The binder, a nanobody, covers a surface of a CSD domain-containing protein where aromatic side chains lie on β-strands, bordered by loops bearing lysine and arginine.

Target: MATVKGTVKWFNSRKGFGFINSEEGTDIFVHYTALSGRDDEYKTLNENDKVEFEIVEGQKGPQASNVVVTEKAPPNPYNSGGKRDFRF

Starting nanobody: QVQLVESGGGLVQAGGSLRLSCAASGRGFFIVEDGWFRQAPGKEREFVAVVTYGGRFIDYAHSVKGRFTISRDNAKNTVYLQMNSLKPEDTAVYYCAVEVVTLRGGLYAYWGQGTQVTVSS

Structure prediction before any mutation:
Amino acid sequence: MATVKGTVKWFNSRKGFGFINSEEGTDIFVHYTALSGRDDEYKTLNENDKVEFEIVEGQKGPQASNVVVTEKAPPNPYNSGGKRDFRF
Amino acid sequence: QVQLVESGGGLVQAGGSLRLSCAASGRGFFIVEDGWFRQAPGKEREFVAVVTYGGRFIDYAHSVKGRFTISRDNAKNTVYLQMNSLKPEDTAVYYCAVEVVTLRGGLYAYWGQGTQVTVSS
């Protein structure tokens, strides 16, 4: 599978999901279980992180796999928050 | 569109157990969070339990901690509520709720139609 580059659009750390803007111009769903690292790590992404990943067809549509952060975003001058946050 | 199939409600004596299920189906979305809520006659709907898709976060209403367990089977796309040590105060209509995200990034909540749980003393 070809590696794709992208930038994290937003990521909700508590719920463990978000979206990556791929260099191809599409938004790709990412769940924290697709991030590289140990299974016992608290895996997360931050808005504007640069990433490399693979696109795989999941049961419910395309999603990111084997996500690696290649460049961390500069520090955010105000508290982080997902661009999308949902409550019941 | 998301379709929900609830099951597992019924009548049970105090101290008994029930397991509720809520299966979600459909295309073009990812489930990100599942929850259970309940509404007793004459009362407002109240939170019971919540679990994120990967299990990273789980929470319970204080009144059910230690007696109820929320869980999810990712392969079946089904959320469960195991209710043990049931009390008459647990009598209510129980609703599952499913939070999904679409491929376009839209967030939506879907609610089941509810299942009655009645705990007799």
């Amino acid at each position: 599978m070809a590696t794709v580059k992208g930038t994290v659009k937003w990521f909700n750390s508590r719920k463990g999901f978000g979206f990556i803007n791929s260099e191809e111009g599409t938004d790709i769903f990412v769940h924290y279980t697709a991030l590289s690292g140990r299974d016992d790590e608290y895996k997360t992404l931050n808005e504007n992180d640069k990433v490399e990943f693979e696109i795989v067809e999941g049961q419910k549509g395309p999603q990111a796999s084997n996500v690696v952060v290649t460049e961390k975003a500069p520090p955010n001058p105000y508290n982080s928050g997902g661009k999308r946050d949902f409550r019941f | 569109q998301v379709q929900l199939v609830e099951s597992g409600g019924g009548l049970v004596q105090a101290g008994g157990s029930l397991r509720l299920s809520c299966a979600a189906s459909g295309r073009g979305f990812f489930i990100v969070e599942d929850g259970w809520f309940r509404q007793a006659p004459g009362k407002e709907r109240e939170f019971v339990a919540v679990v994120t898709y990967g299990g990273r976060f789980i929470d319970y209403a204080h009144s059910v901690k230690g007696r109820f367990t929320i869980s999810r089977d990712n392969a079946k796309n089904t959320v469960y509520l195991q209710m043990n040590s049931l009390k008459p105060e647990d009598t209510a209509v129980y609703y599952c709720a499913v939070e999904v995200v679409t491929l376009r990034g839209g967030l939506y909540a879907y609610w089941g139609q509810g299942t009655q749980v009645t705990v007799s003393s």

Numbering runs sequentially along each chain, without an antibody numbering scheme. All structures here are computed, and each mutation's effect is inferred from how favorably a model rates the interface, not from measurement.

## Trial 1: positions 54 and 99

G54S in CDR2 with E99D in CDR3 is predicted to diminish binding relative to the starting design. The binder's G54 makes a backbone hydrogen bond to target Y32, whereas serine only rests against it. The shorter aspartate keeps contact with target F88 but loses the salt bridge to K15, and the pose shifts. Either loss could matter.

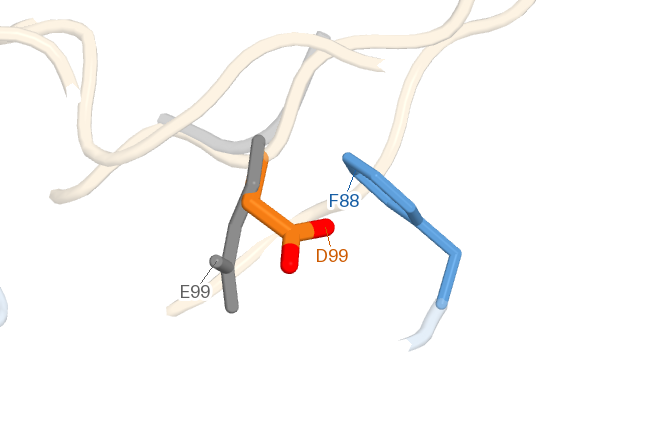
E99D near target F88, with the old binder laid onto the new pose, the old side chain gray, the new one orange and target residues blue. The close-ups each come from a single predicted structure, whose polar contacts are dashed; the text counts only contacts that most of the models share.

## Trial 2: positions 56 and 57

Combining R56Y and F57G in CDR2 is expected to hurt greatly. In the running best, R56 hydrogen-bonds to the backbone of target S13 and K43 and lies against Y32 and Y42, while the binder's F57 meets target R14. The variant cannot be placed reliably, perhaps because tyrosine cannot reproduce arginine's bonds and glycine has no side chain to offer.

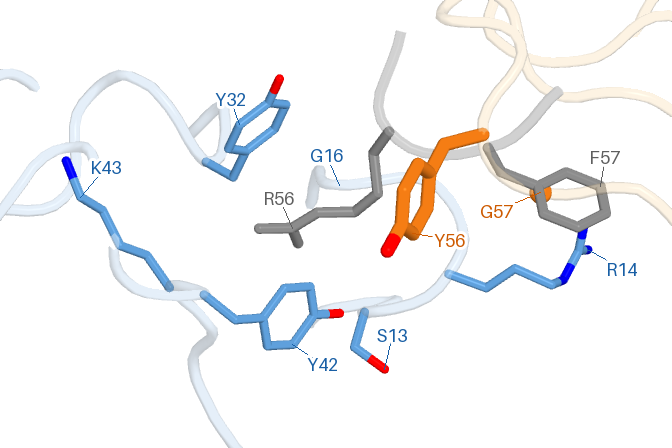
R56Y and F57G with target S13, R14, Y32, Y42 and K43.

## Trial 3: positions 30, 103 and 107

F30W in CDR1, with L103A and L107R in CDR3, is predicted to boost binding. Tryptophan retains phenylalanine's contacts with target F29, K60, G61 and Q63, adds P62, and hydrogen-bonds to Q63. Alanine largely withdraws from target G61 and P62, while arginine gives up target F17 and sits near the like charges of K15 and R87. The tryptophan is the likeliest source of the gain, though it is not tested alone. All three mutations enter the running best.

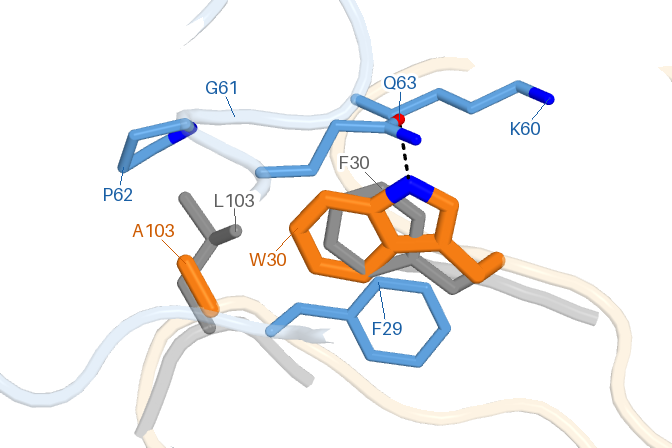
F30W and L103A with target F29, K60, G61, P62 and Q63.

## Trial 4: positions 52 and 107

With T52S in CDR2 and R107E in CDR3, the design is expected to be a weaker binder. Glutamate replaces an apparent repulsion with a salt bridge to target R84. However, serine, lacking threonine's methyl group, only grazes target K15, and the binder's E33 loses its salt bridge to target R14. A new charge pair need not improve the whole interface.

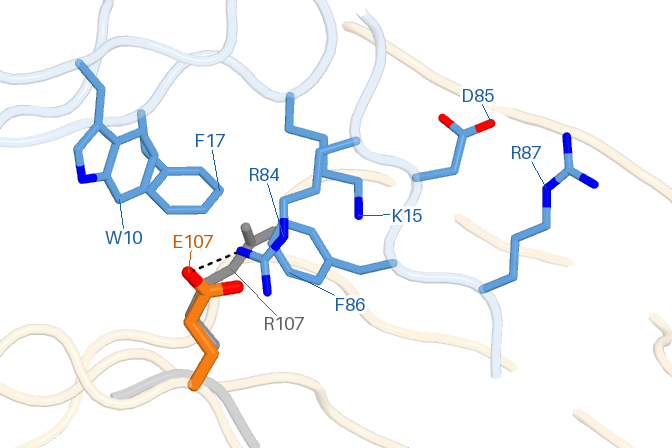
R107E with target W10, K15, R84 and R87.

## Trial 5: positions 27 and 56

R27Q in CDR1 together with R56G is predicted to diminish binding sharply. The binder's R27 only brushes target Q59, whereas R56 bonds to the target backbone and touches R14, Y32 and Y42. No dependable pose emerges. Since this also happens in trial 2, losing R56 is the more plausible cause.

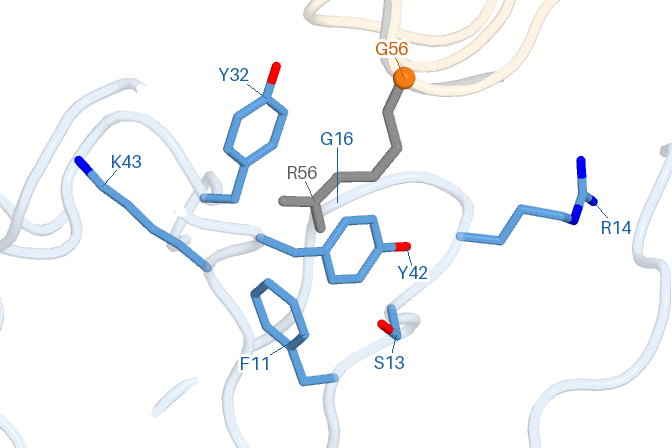
R56G laid onto the earlier design's pose, with target S13, R14, Y32, Y42 and K43.

## Trial 6: positions 53 and 103

The pair Y53K in CDR2 and A103S in CDR3 is expected to hurt badly. The binder's Y53 leans on target H31, and A103 skims target F19, D27 and P62. Lysine may suit this positively bordered surface poorly, but the variant's placement is too uncertain for contacts to settle the matter.

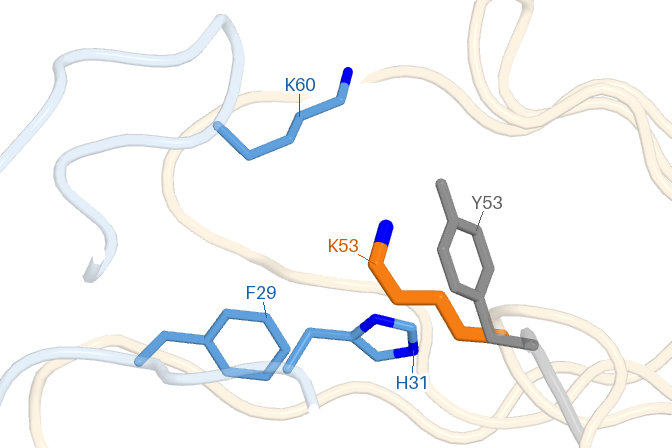
Y53K with target F29, H31 and K60.

## Trial 7: positions 34 and 106

D34S in CDR1 plus G106R in CDR3 is expected to help. Neither original residue touches the target consistently; serine now grazes target F88, and arginine makes no lasting contact. Elsewhere, the binder's E99 regains target F88, and contact with target F86 passes from binder E33 and V50 to R107 and A109. Any benefit seems indirect, and both mutations are carried forward.

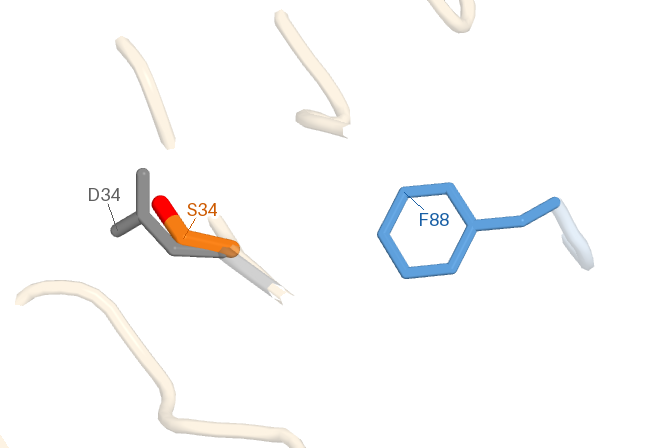
D34S beside target F88.

## Trial 8: positions 53 and 97

A variant carrying Y53S and the CDR3 mutation A97L is expected to be a much weaker binder than the running best. Serine trades tyrosine's packing against target H31 for a hydrogen bond. Leucine meets target F86, whereas alanine meets F88, and the binder's E99 also loses F88. Reduced cover over H31 or crowding near F88 could be responsible.

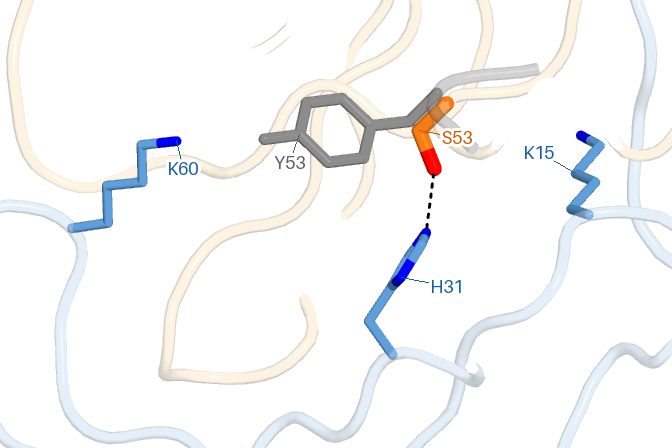
Y53S with target K15, H31 and K60.

## Trial 9: positions 30, 102 and 103

Together, W30Y and the CDR3 mutations T102D and A103L are predicted to diminish binding greatly. Tyrosine keeps target F29 and G61 and bonds to the backbone of P62, but loses tryptophan's contacts with K60 and Q63. Binder positions 102 and 103 touch the target only lightly, before and after. The binder's V101 also leaves target F29, suggesting a looser fit over the aromatic face.

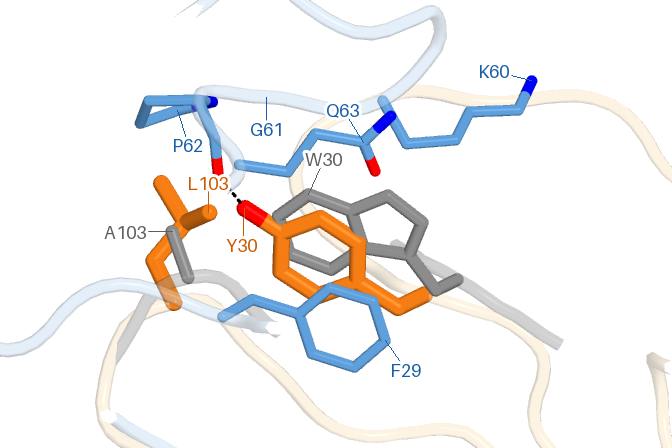
W30Y and A103L with target F29, K60, G61, P62 and Q63.

## Trial 10: positions 30 and 52

W30F paired with T52G is expected to hurt substantially. Restoring phenylalanine forfeits the contact with target P62 and the hydrogen bond to Q63. Glycine abandons target K15, against which the binder's E33 also stops packing. New backbone hydrogen bonds to target K60 and H31 apparently do not compensate.

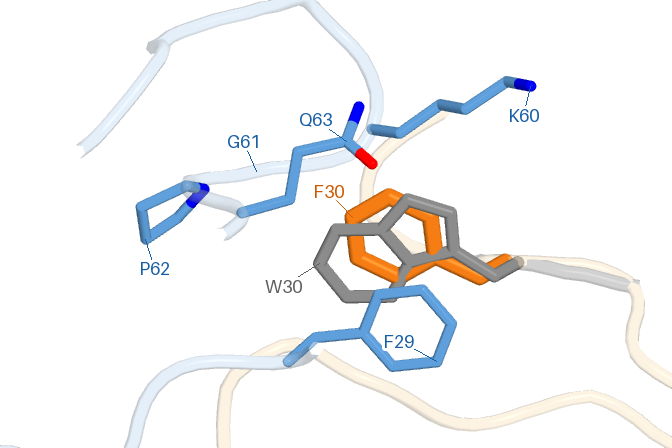
W30F with target F29, K60, G61, P62 and Q63.

## Trial 11: positions 52, 54 and 98

T52A and G54A, with V98P in CDR3, are expected to make a far weaker binder. Binder position 52 moves from target K15 to R14, and alanine at 54 loses the backbone bond to target Y32, as serine does in trial 1. Proline drops valine's slight contact with target F88, and the binder's E33 and F37 lose that ring too. Replacing glycine and introducing proline both restrict the backbone, which may distort the loops.

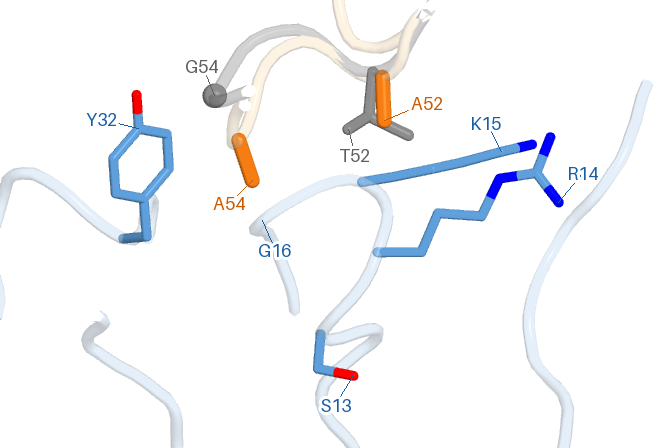
G54A and T52A with target R14, K15 and Y32, the old binder laid onto the new pose.

## Trial 12: positions 53 and 100

Y53L with V100I in CDR3 is predicted to boost binding. Leucine preserves the packing against target H31 and adds a hydrogen bond to it through the binder's backbone. Position 100 has no consistent target contact with either side chain, while the binder's R107 gains target W10. Leucine may fit H31 better, though isoleucine could help by shaping CDR3. Both join the running best.

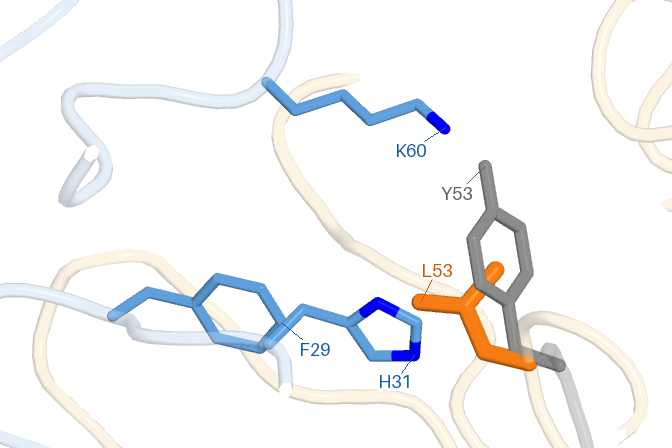
Y53L with target F29, H31 and K60.

## Trial 13: positions 30 and 109

Introducing W30Y alongside A109V in CDR3 is expected to hurt considerably. Tyrosine bonds to the backbone of target G61 but loses P62 and the hydrogen bond to Q63. Valine presses on target F88 more than alanine does, yet the binder's E99 loses that contact. As in trial 9, tyrosine comes with binder V101 leaving target F29.

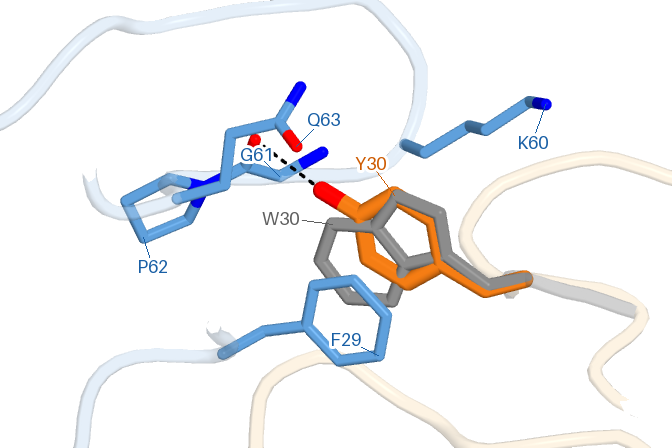
W30Y with target F29, K60, G61, P62 and Q63.

## Trial 14: positions 103 and 107

A103L and R107Y are predicted to diminish binding markedly. Leucine settles against target G61 and P62, which alanine merely skims. Tyrosine keeps target W10, adds F17 and removes a positive charge near K15 and R84. These local changes look favorable and do not explain the outcome. The cost may lie elsewhere, as binder W30, V32 and E33 lose packing against target Q63, F29 and K15, respectively.

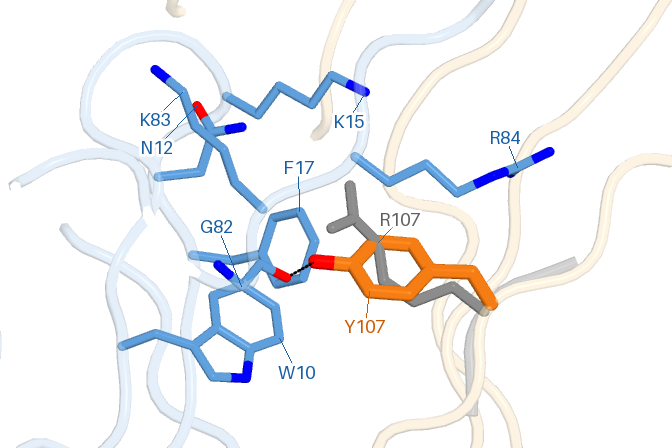
R107Y with target W10, K15, F17 and R84.

## Trial 15: positions 53, 57 and 97

With L53E, F57W and A97K, the design is expected to be a much weaker binder. Glutamate still touches and hydrogen-bonds to target H31, tryptophan keeps R14 and adds F86, and lysine retains alanine's contact with F88. However, the binder's W30 loses target G61, P62 and its bond to Q63, so the added bulk or charge may unseat CDR1.

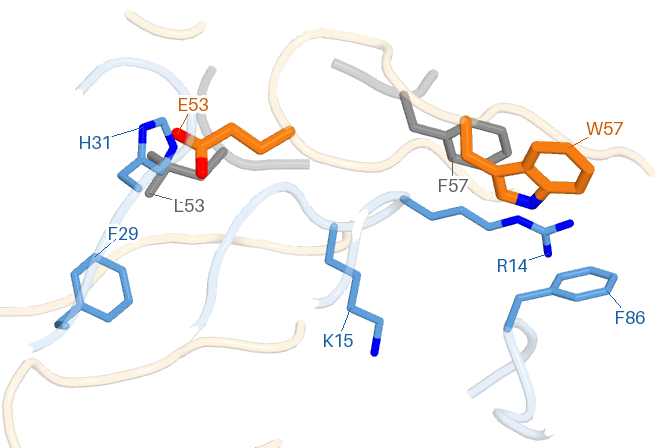
L53E and F57W with target R14, K15, H31 and F86.

## Trial 16: positions 33, 101 and 107

E33K in CDR1, with V101I and R107K in CDR3, is expected to hurt severely. In the running best, E33 forms salt bridges with target R14 and K15, V101 lies on target F17, F19 and F29, and R107 meets target W10. The variant has no reliable pose. Reversing the charge beside R14 and K15 is the likeliest cause, since the other mutations are conservative.

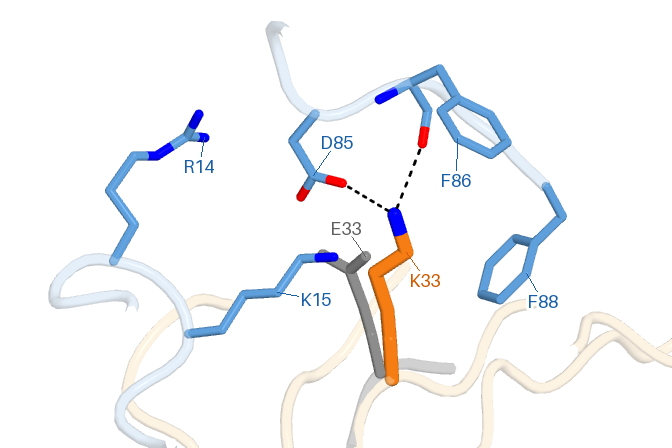
E33K with target R14, K15, F86 and F88.

## What the target wants

The best design overall comes from trial 12 and carries F30W, D34S, Y53L, V100I, L103A, G106R and L107R. It has a confidently modelled interface and is expected to be a much stronger binder than the starting design.

Final nanobody: QVQLVESGGGLVQAGGSLRLSCAASGRGFWIVESGWFRQAPGKEREFVAVVTLGGRFIDYAHSVKGRFTISRDNAKNTVYLQMNSLKPEDTAVYYCAVEIVTARGRRYAYWGQGTQVTVSS

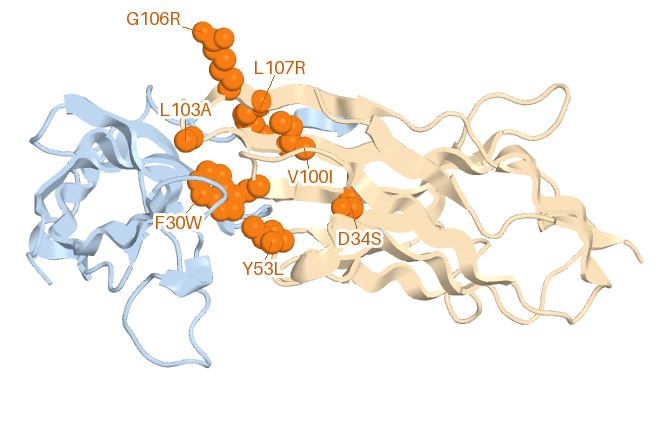
The final complex, with the target pale blue, the binder pale orange and side chains that differ from the start as orange spheres.

Because mutations always come in groups, individual preferences remain inferences. The predictions favor nonpolar cover for the target's aromatic face: binder V32 and V101 over target F17 and F29, and binder F37, A97 and W111 around target F88. They favor tryptophan at binder position 30, whose broad ring spans target F29 and the K60–Q63 segment while donating a hydrogen bond.

Around target R14 and K15, the favored binder residues are glutamates at 33 and 99 for salt bridges, with T52 and F57 for packing. The rest of CDR2 does best with leucine at 53 against target H31, glycine at 54 beside target Y32, and arginine at 56 bonding to the target backbone.

The predictions argue against replacing binder R56 or G54, reversing the charge at 33, shrinking 30 or 52, placing polar side chains at 53, or enlarging 97 or 103. They also caution against removing R107 merely because it sits near like charges: a contact that looks better locally can come with losses elsewhere in the interface.